Engineer: The target is a reductase from Pediococcus, with this sequence: MLIRYSESNRKVTMGILSFMDGLSNMELINKTIDIFSENDNKLIYLQKNNDQFIGVALVIIDNNCVILDRMAFIPNENTVYNQNDILRSLQSIYPHKRLMGSLKTASVLERFEMSQNHEE

The starting nanobody, numbered sequentially along the chain, is: EVQLVESGGGLVQPGRSLTLSCAASGFTVDSYVMGWYRQAPGKQRELVAAIFGGRTNYADSVKGRFTISRDNAKNSIYLQMNSLRPEDTALYYCAALQLTPDGERYWGQGTQVTVSS

Co-folded model of the target and the binder:
């Protein structure tokens, strides 16, 4: 289940983002949260399971697209199931937008799209 | 009251080993995401290793050299640091992350590790 970020979630969001390669620096994490909180077209979602946050998704909204920019997970929760759960949740939240990846999420998105073709 | 107390830091030569310890009180170490972070002079604090639910995560720079472990009976975590390099020189912090929606992150005061020839 995806929960929209609020400033009361800042500490847990920073902790989860620190587990992602290339974003382990605390100053860079703070700047990233600020950018995604201060822009109308950028959103932070927390992935919740059993009353605990296990992941974070950084999302960019375009006119016709929702872009999964980055994902981070707590140790060993970076699984195909949890990645796909984020993507399915974004499709549900934005049913009339095209779901897209970034350079960092392109392979995850491609695998997700292939799995949906099989399930049909 | 949550407390985290690090120990085991020191001055060592490159290629040697150290073990850091972190004793926790006010919570059980298996209930939070426990981790080691480090801050080198003039740099920002960064993740080294984390453990939760018997599962671990490591920074790429320490994979294969460092091992995080947890002892629930002693309510403690450890960092075994092998093959130490000068770039591992930093203040090492124990951290605890509560995963609830209003969760807190707790820090110890740190233990210094200096790797110098």
């Amino acid at each position: 289940m995806l929960i929209r970020y609020s400033e009361s979630n800042r500490k847990v969001t920073m902790g989860i983002l620190s587990f992602m390669d290339g974003l382990s620096n605390m100053e860079l994490i703070n700047k990233t949260i600020d950018i995604f909180s201060e822009n109308d077209n950028k959103l932070i979602y927390l992935q919740k399971n059993n009353d605990q946050f296990i992941g974070v998704a950084l999302v960019i909204i375009d006119n016709n697209c929702v872009i999964l920019d980055r994902m981070a997970f707590i140790p060993n929760e970076n699984t195909v199931y949890n990645q796909n759960d984020i993507l399915r949740s974004l499709q549900s939240i934005y049913p009339h937008k095209r779901l897209m990846g970034s350079l960092k999420t392109a392979s995850v998105l491609e695998r997700f799209e292939m799995s949906q073709n099989h399930e049909e | 009251e949550v407390q985290l107390v690090e120990s085991g830091g020191g001055l060592v030569q490159p290629g040697r080993s150290l073990t850091l310890s972190c004793a926790a009180s006010g919570f059980t170490v298996d209930s939070y995401v426990m981790g080691w972070y480090r801050q080198a002079p003039g740099k920002q604090r960064e993740l080294v290793a984390a453990i939760f639910g018997g599962r671990t995560n490591y920074a790429d720079s320490v994979k294969g050299r460092f091992t995080i472990s947890r002892d629930n009976a002693k309510n403690s975590i450890y960092l075994q640091m092998n093959s130490l390099r000068p770039e591992d020189t930093a203040l090492y912090y124990c951290a605890a992350l509560q995963l609830t929606p209003d969760g807190e992150r707790y820090w110890g005061q740190g233990t210094q590790v200096t790797v110098s020839s």

Analyst: Every structure and outcome here reflects a computed view of the interface rather than a measurement.

Engineer: Is it true that changing the binder's arginine 105 to leucine would leave binding unaffected?

Analyst: No, predicted binding rises, and this variant becomes the running best. In CDR3, Arg105 only grazes the target's Lys11, Met14, Gly15, Ser18 and Met26, and leucine still brushes Lys11, Gly15 and Met26. Such light contacts explain little, though removing a positive charge near Lys11 may help.

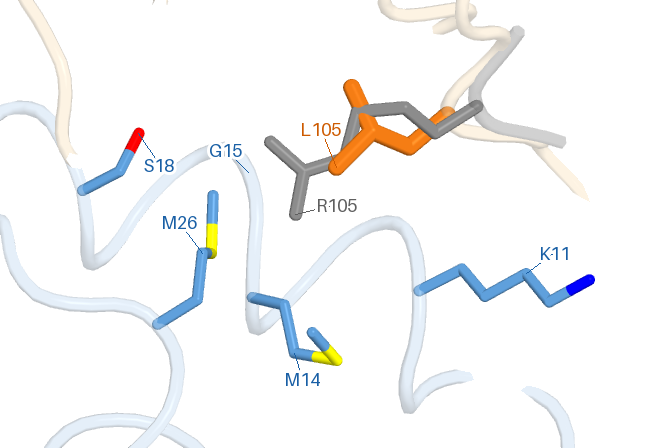
Arginine 105 (gray) to leucine (orange), with target Lys11, Gly15 and Met26 among the residues in blue. In every panel, a dashed line is a polar contact in that particular model; the text counts only contacts that most of the models share.

Engineer: Gain, loss or no change from phenylalanine 52 to tyrosine?

Analyst: No change is predicted, so Phe52 stays in CDR2. Both rings rest against the target's Ile74. Tyrosine adds a hydrogen bond to target Gln52, which may only repay the cost of taking those polar groups out of water.

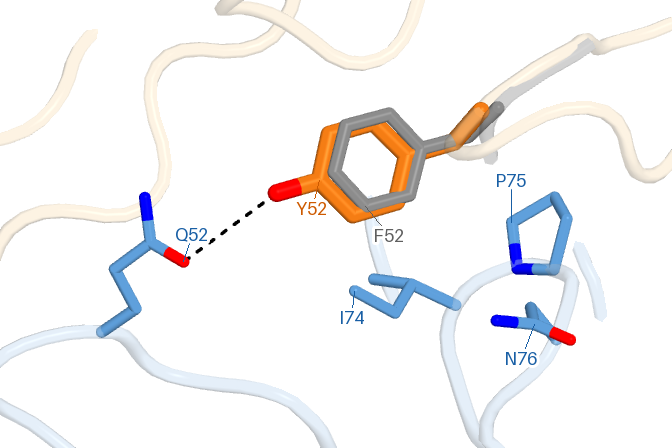
Phenylalanine 52 to tyrosine, with target Gln52 and Ile74.

Engineer: What would you expect from asparagine 57 to lysine?

Analyst: Expect stronger binding, probably, and the replacement is kept. In CDR2, Asn57 hydrogen-bonds to the backbone of target Phe19. Lysine trades that for a salt bridge with target Asp21 and still touches Pro75. The binder's Glu46 and Phe52 also gain contact with target Ser24 and Asn76, respectively, so the charge pair may be only part of the reason.

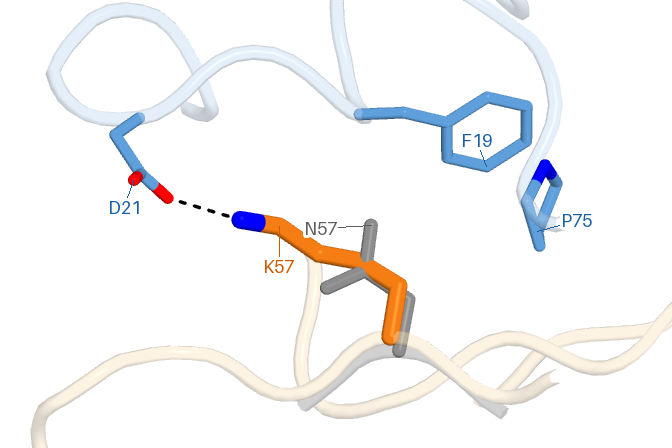
Asparagine 57 to lysine, with target Phe19, Asp21 and Pro75.

Engineer: What is the impact of glycine 103 to aspartate on binding strength?

Analyst: Predicted binding strength decreases, so Gly103 stays. This CDR3 glycine skims the target's Lys11 and Val12. Aspartate presses against Val12, and binder Glu104 gains a salt bridge with Lys11, but binder Pro101 loses its backbone hydrogen bond to target Asn9 and its contact with Phe53. A side chain here seems to displace the loop.

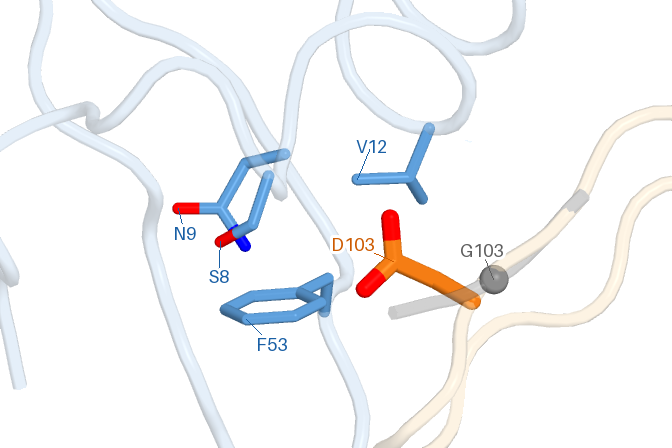
Glycine 103 to aspartate, with target Asn9, Val12 and Phe53.

Engineer: Is the alanine 50 to leucine variant a poorer binder than the running best?

Analyst: Yes, it is predicted to be far poorer and is dropped. Either residue at this CDR2 position meets the target's Phe19, but with leucine the binder's Leu47 loses Phe19 and its Val33 loses target Pro75. New contacts elsewhere do not compensate. The larger side chain probably crowds a snug fit around the ring.

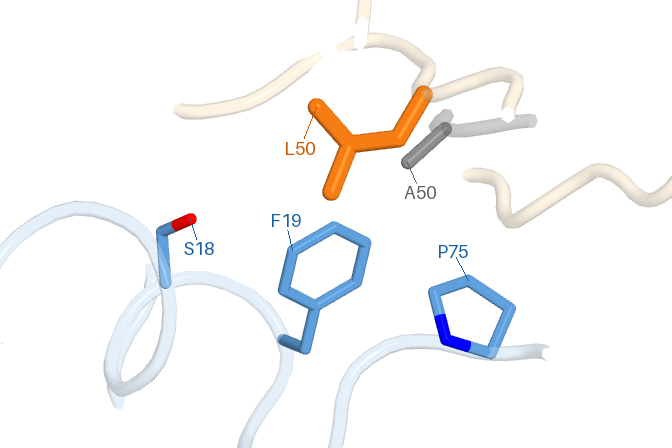
Alanine 50 to leucine, with target Ser18, Phe19 and Pro75.

Engineer: Does proline 101 to tyrosine enhance binding?

Analyst: No, modelled binding is essentially unaltered, and Pro101 remains. Tyrosine preserves both the backbone hydrogen bond to target Asn9 and the packing against Phe53, so its larger ring appears to add little to CDR3.

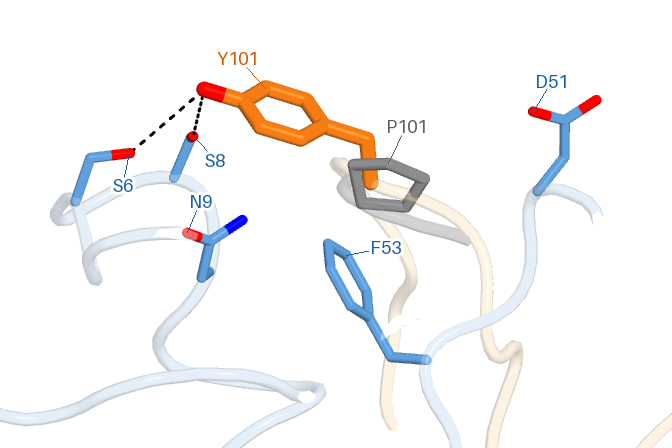
Proline 101 to tyrosine, with target Asn9 and Phe53.

Engineer: Is it true that glycine 103 to phenylalanine would leave binding unaffected?

Analyst: No, predicted binding drops sharply, and glycine stays. The ring lies against the target's Val12 and Phe53, where glycine makes little contact, but binder Pro101 again loses its hold on target Asn9 and Phe53. Since acidic and aromatic side chains cause the same disruption, the loop probably needs glycine's small size or backbone freedom.

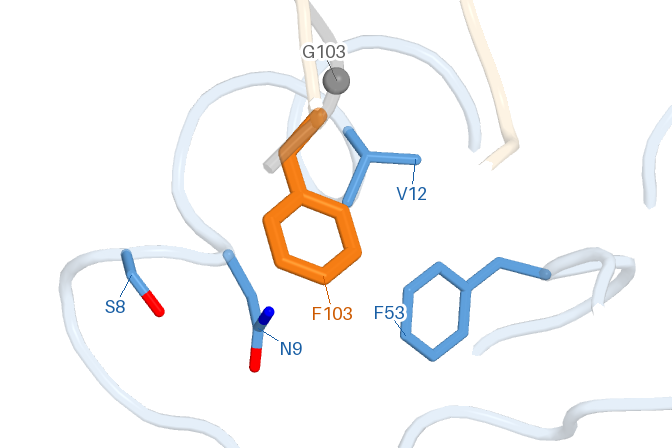
Glycine 103 to phenylalanine, with target Asn9, Val12 and Phe53.

Engineer: Gain, loss or no change from leucine 99 to phenylalanine?

Analyst: No change in the prediction, so Leu99 is retained. Both residues at this CDR3 position contact the target's Gln52 and Ile74 and form a backbone-to-backbone hydrogen bond with its Phe53. Binder Leu97 slips off target Val12, apparently at little net cost.

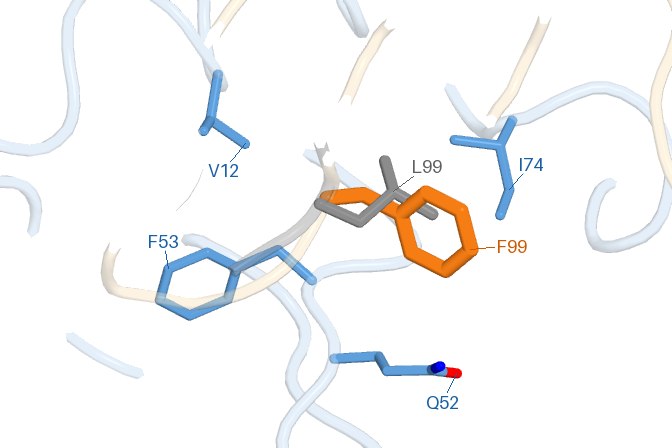
Leucine 99 to phenylalanine, with target Gln52, Phe53 and Ile74.

Engineer: What would you expect from arginine 55 to glycine?

Analyst: Expect stronger binding, and this variant becomes the running best. Arg55 in CDR2 lies against the target's Pro75 and Asn76, which glycine hardly reaches, and binder Phe52 also loses Asn76. The contacts do not explain the gain. Glycine may let the turn relax, but that is conjecture.

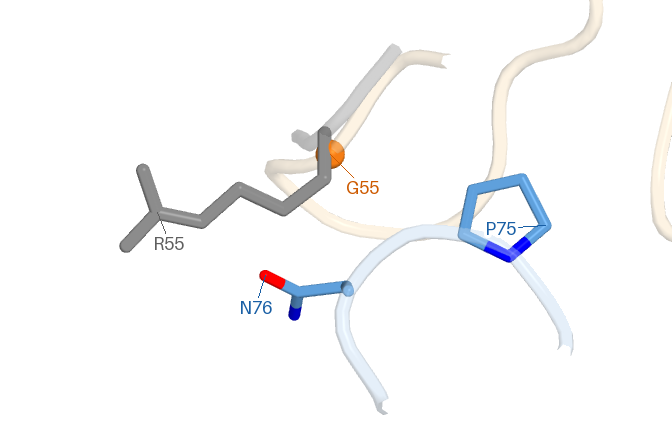
Arginine 55 to glycine, with target Pro75 and Asn76.

Engineer: How does valine 33 to phenylalanine affect binding strength?

Analyst: Computed binding strength decreases greatly, so Val33 stays. This CDR1 valine nestles against the target's Phe19, Ile74 and Pro75, whereas phenylalanine keeps only Phe19. The binder's Phe52 also loses target Pro75, and its Leu97 loses Phe19. Although binder Lys57 gains contact with Phe19, the extra bulk likely pries this hydrophobic cluster apart.

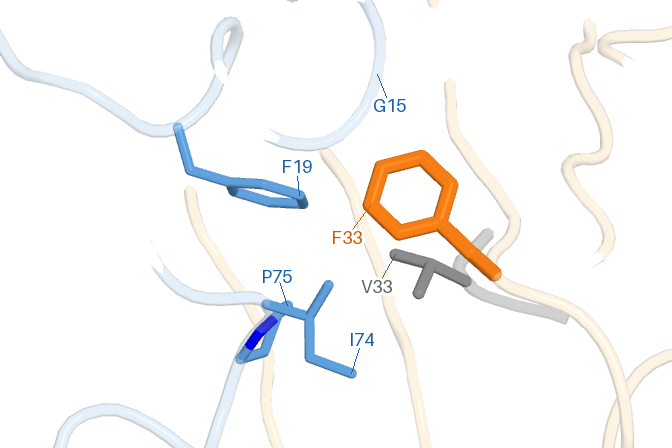
Valine 33 to phenylalanine, with target Phe19, Ile74 and Pro75.

Engineer: Is the leucine 97 to phenylalanine variant a poorer binder than the running best?

Analyst: Yes, a much poorer one by prediction, and it is set aside. Leu97 in CDR3 spans Val12, Gly15 and Phe19 on a target helix. Phenylalanine gives up Val12, and binder Val33 loses target Pro75. A broad, rigid ring seems to fit this surface less well than a branched chain.

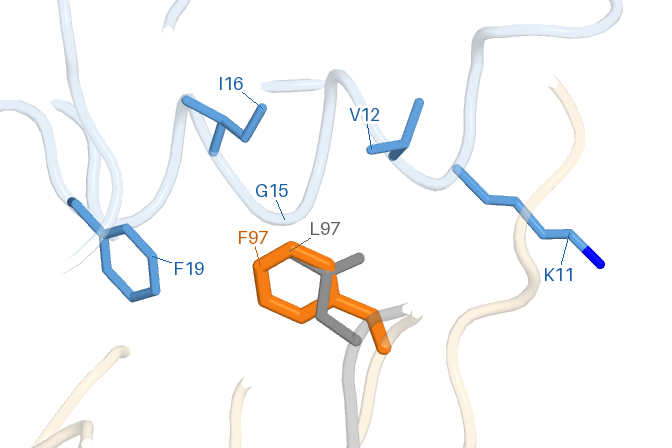
Leucine 97 to phenylalanine, with target Val12, Gly15 and Phe19.

Engineer: Does leucine 97 to isoleucine enhance binding?

Analyst: No, predicted binding is about the same, and Leu97 stays. Isoleucine has leucine's volume and likewise covers the target's Val12, Gly15 and Phe19. Size and aliphatic character appear to matter more here than where the chain branches.

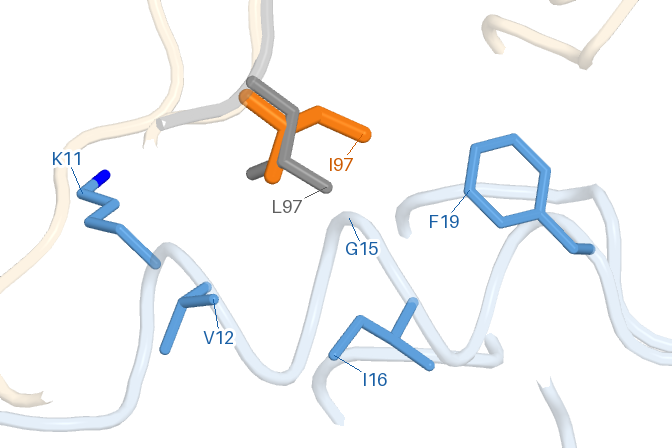
Leucine 97 to isoleucine, with target Val12, Gly15 and Phe19.

Engineer: Is it true that aspartate 102 to proline would leave binding unaffected?

Analyst: No, modelled binding rises, and the replacement is carried forward. Asp102 in CDR3 only brushes the target's Ser8. Proline settles against it and takes over the backbone hydrogen bond to target Asn9 from binder Pro101, which now reaches target Lys48 and Asp51. Binder Leu105 also closes on target Lys11, suggesting a better seated loop.

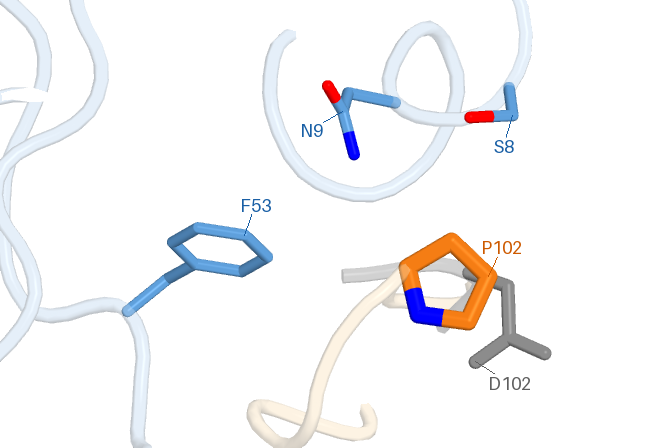
Aspartate 102 to proline, with target Ser8, Asn9 and Phe53.

Engineer: Gain, loss or no change from proline 102 to glycine?

Analyst: No change is computed, so Pro102 stays. Glycine loses the packing that comes with proline but keeps the backbone bond to target Asn9. The earlier gain may therefore owe more to that bond, or to removing aspartate, than to proline's rigidity.

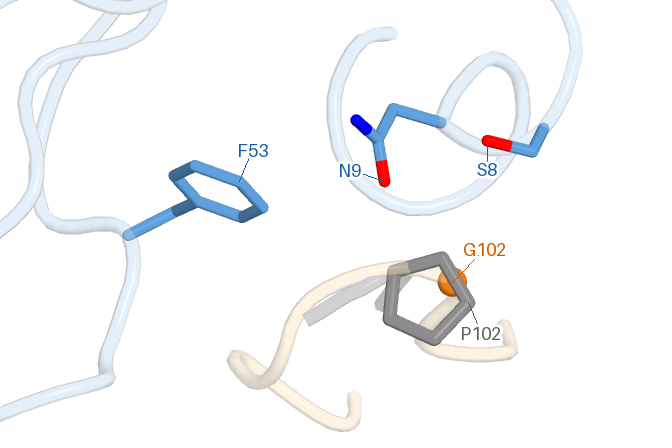
Proline 102 to glycine, with target Ser8, Asn9 and Phe53.

Engineer: What would you expect from serine 31 to glycine?

Analyst: Expect roughly unchanged binding, with Ser31 retained. Either residue at this CDR1 position only grazes the target's Gln52, so there seems little to lose.

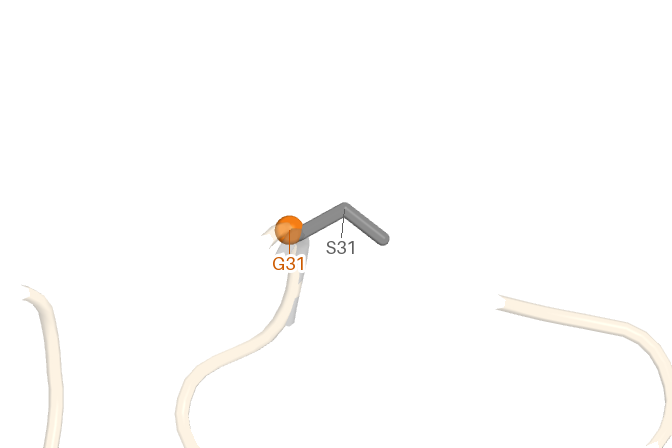
Serine 31 to glycine, with no target residue close enough to be drawn.

Engineer: What is the impact of glycine 54 to glutamate?

Analyst: Predicted binding strength is essentially unaffected, and Gly54 stays. Like glycine, glutamate scarcely reaches the target's Asn76 from CDR2, and its charge finds no partner on the target.

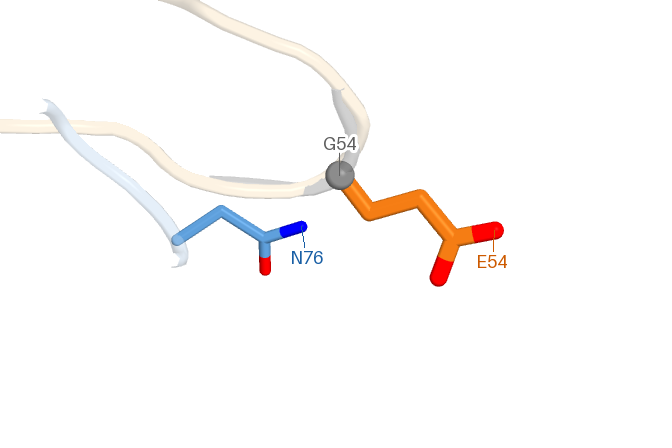
Glycine 54 to glutamate, with target Asn76.

Engineer: Is the glutamate 104 to aspartate variant a poorer binder than the running best?

Analyst: No, it is predicted to be equivalent, so Glu104 remains in CDR3. Glutamate leans on the target's Lys11, while the shorter aspartate forms a salt bridge with it. Both put a negative charge near that lysine, which may make them interchangeable.

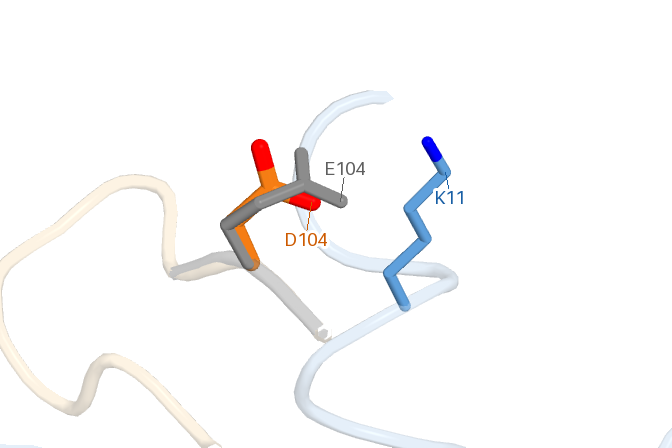
Glutamate 104 to aspartate, with target Lys11.

Engineer: Does lysine 57 to asparagine enhance binding?

Analyst: No, computed binding is about the same, and Lys57 stays. The reversal exchanges the salt bridge with target Asp21 for the original hydrogen bond to the backbone of target Phe19. Lysine's earlier advantage thus seems to depend on context, as binder positions 55 and 102 now differ.

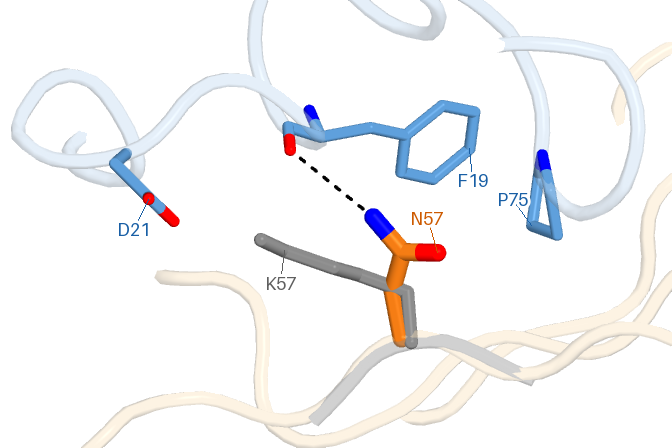
Lysine 57 to asparagine, with target Phe19, Asp21 and Pro75.

Engineer: Which design is best overall?

Analyst: The one combining arginine 105 to leucine, asparagine 57 to lysine, arginine 55 to glycine and aspartate 102 to proline. It is predicted to bind far better than the start, and its interface is modelled with confidence. Its sequence is: EVQLVESGGGLVQPGRSLTLSCAASGFTVDSYVMGWYRQAPGKQRELVAAIFGGGTKYADSVKGRFTISRDNAKNSIYLQMNSLRPEDTALYYCAALQLTPPGELYWGQGTQVTVSS

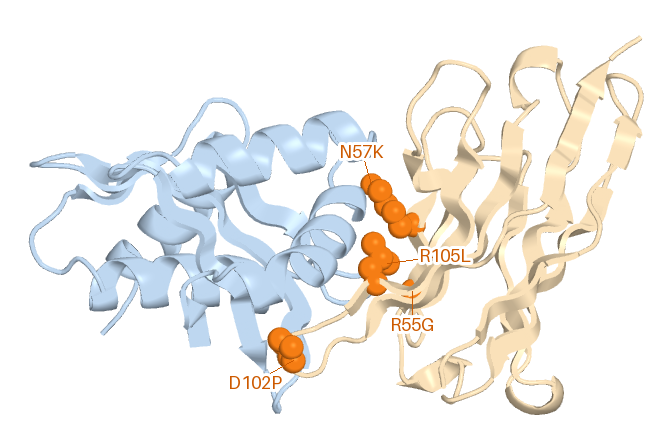
The final complex, with the target pale blue, the binder pale orange and side chains that differ from the start as orange spheres.

Engineer: What does this target want from a binder?

Analyst: The predictions favor a closely fitted hydrophobic patch around the target's Phe19, Ile74 and Pro75. On the binder, that means compact Val33, small Ala50 and leucine or isoleucine at 97, flanked by an aromatic ring at 52 and leucine or phenylalanine at 99. The framework's Tyr37, Gln44, Arg45 and Leu47 extend the interface across target Ser18, Phe19 and Ser24 to Glu27, though no variant probes them.

In CDR3, the predictions favor backbone hydrogen bonds to the target's Asn9 and Phe53, with proline or glycine at binder position 102 and glycine at 103. Near target Lys11, either acidic residue serves at binder position 104, and leucine is preferred to arginine at 105. In CDR2, glycine is preferred to arginine at 55, while lysine and asparagine both suit 57 in the final design.

The main thing to avoid is added bulk at binder positions 33, 50, 97 and 103, where larger side chains cost their neighbors contacts and weaken predicted binding.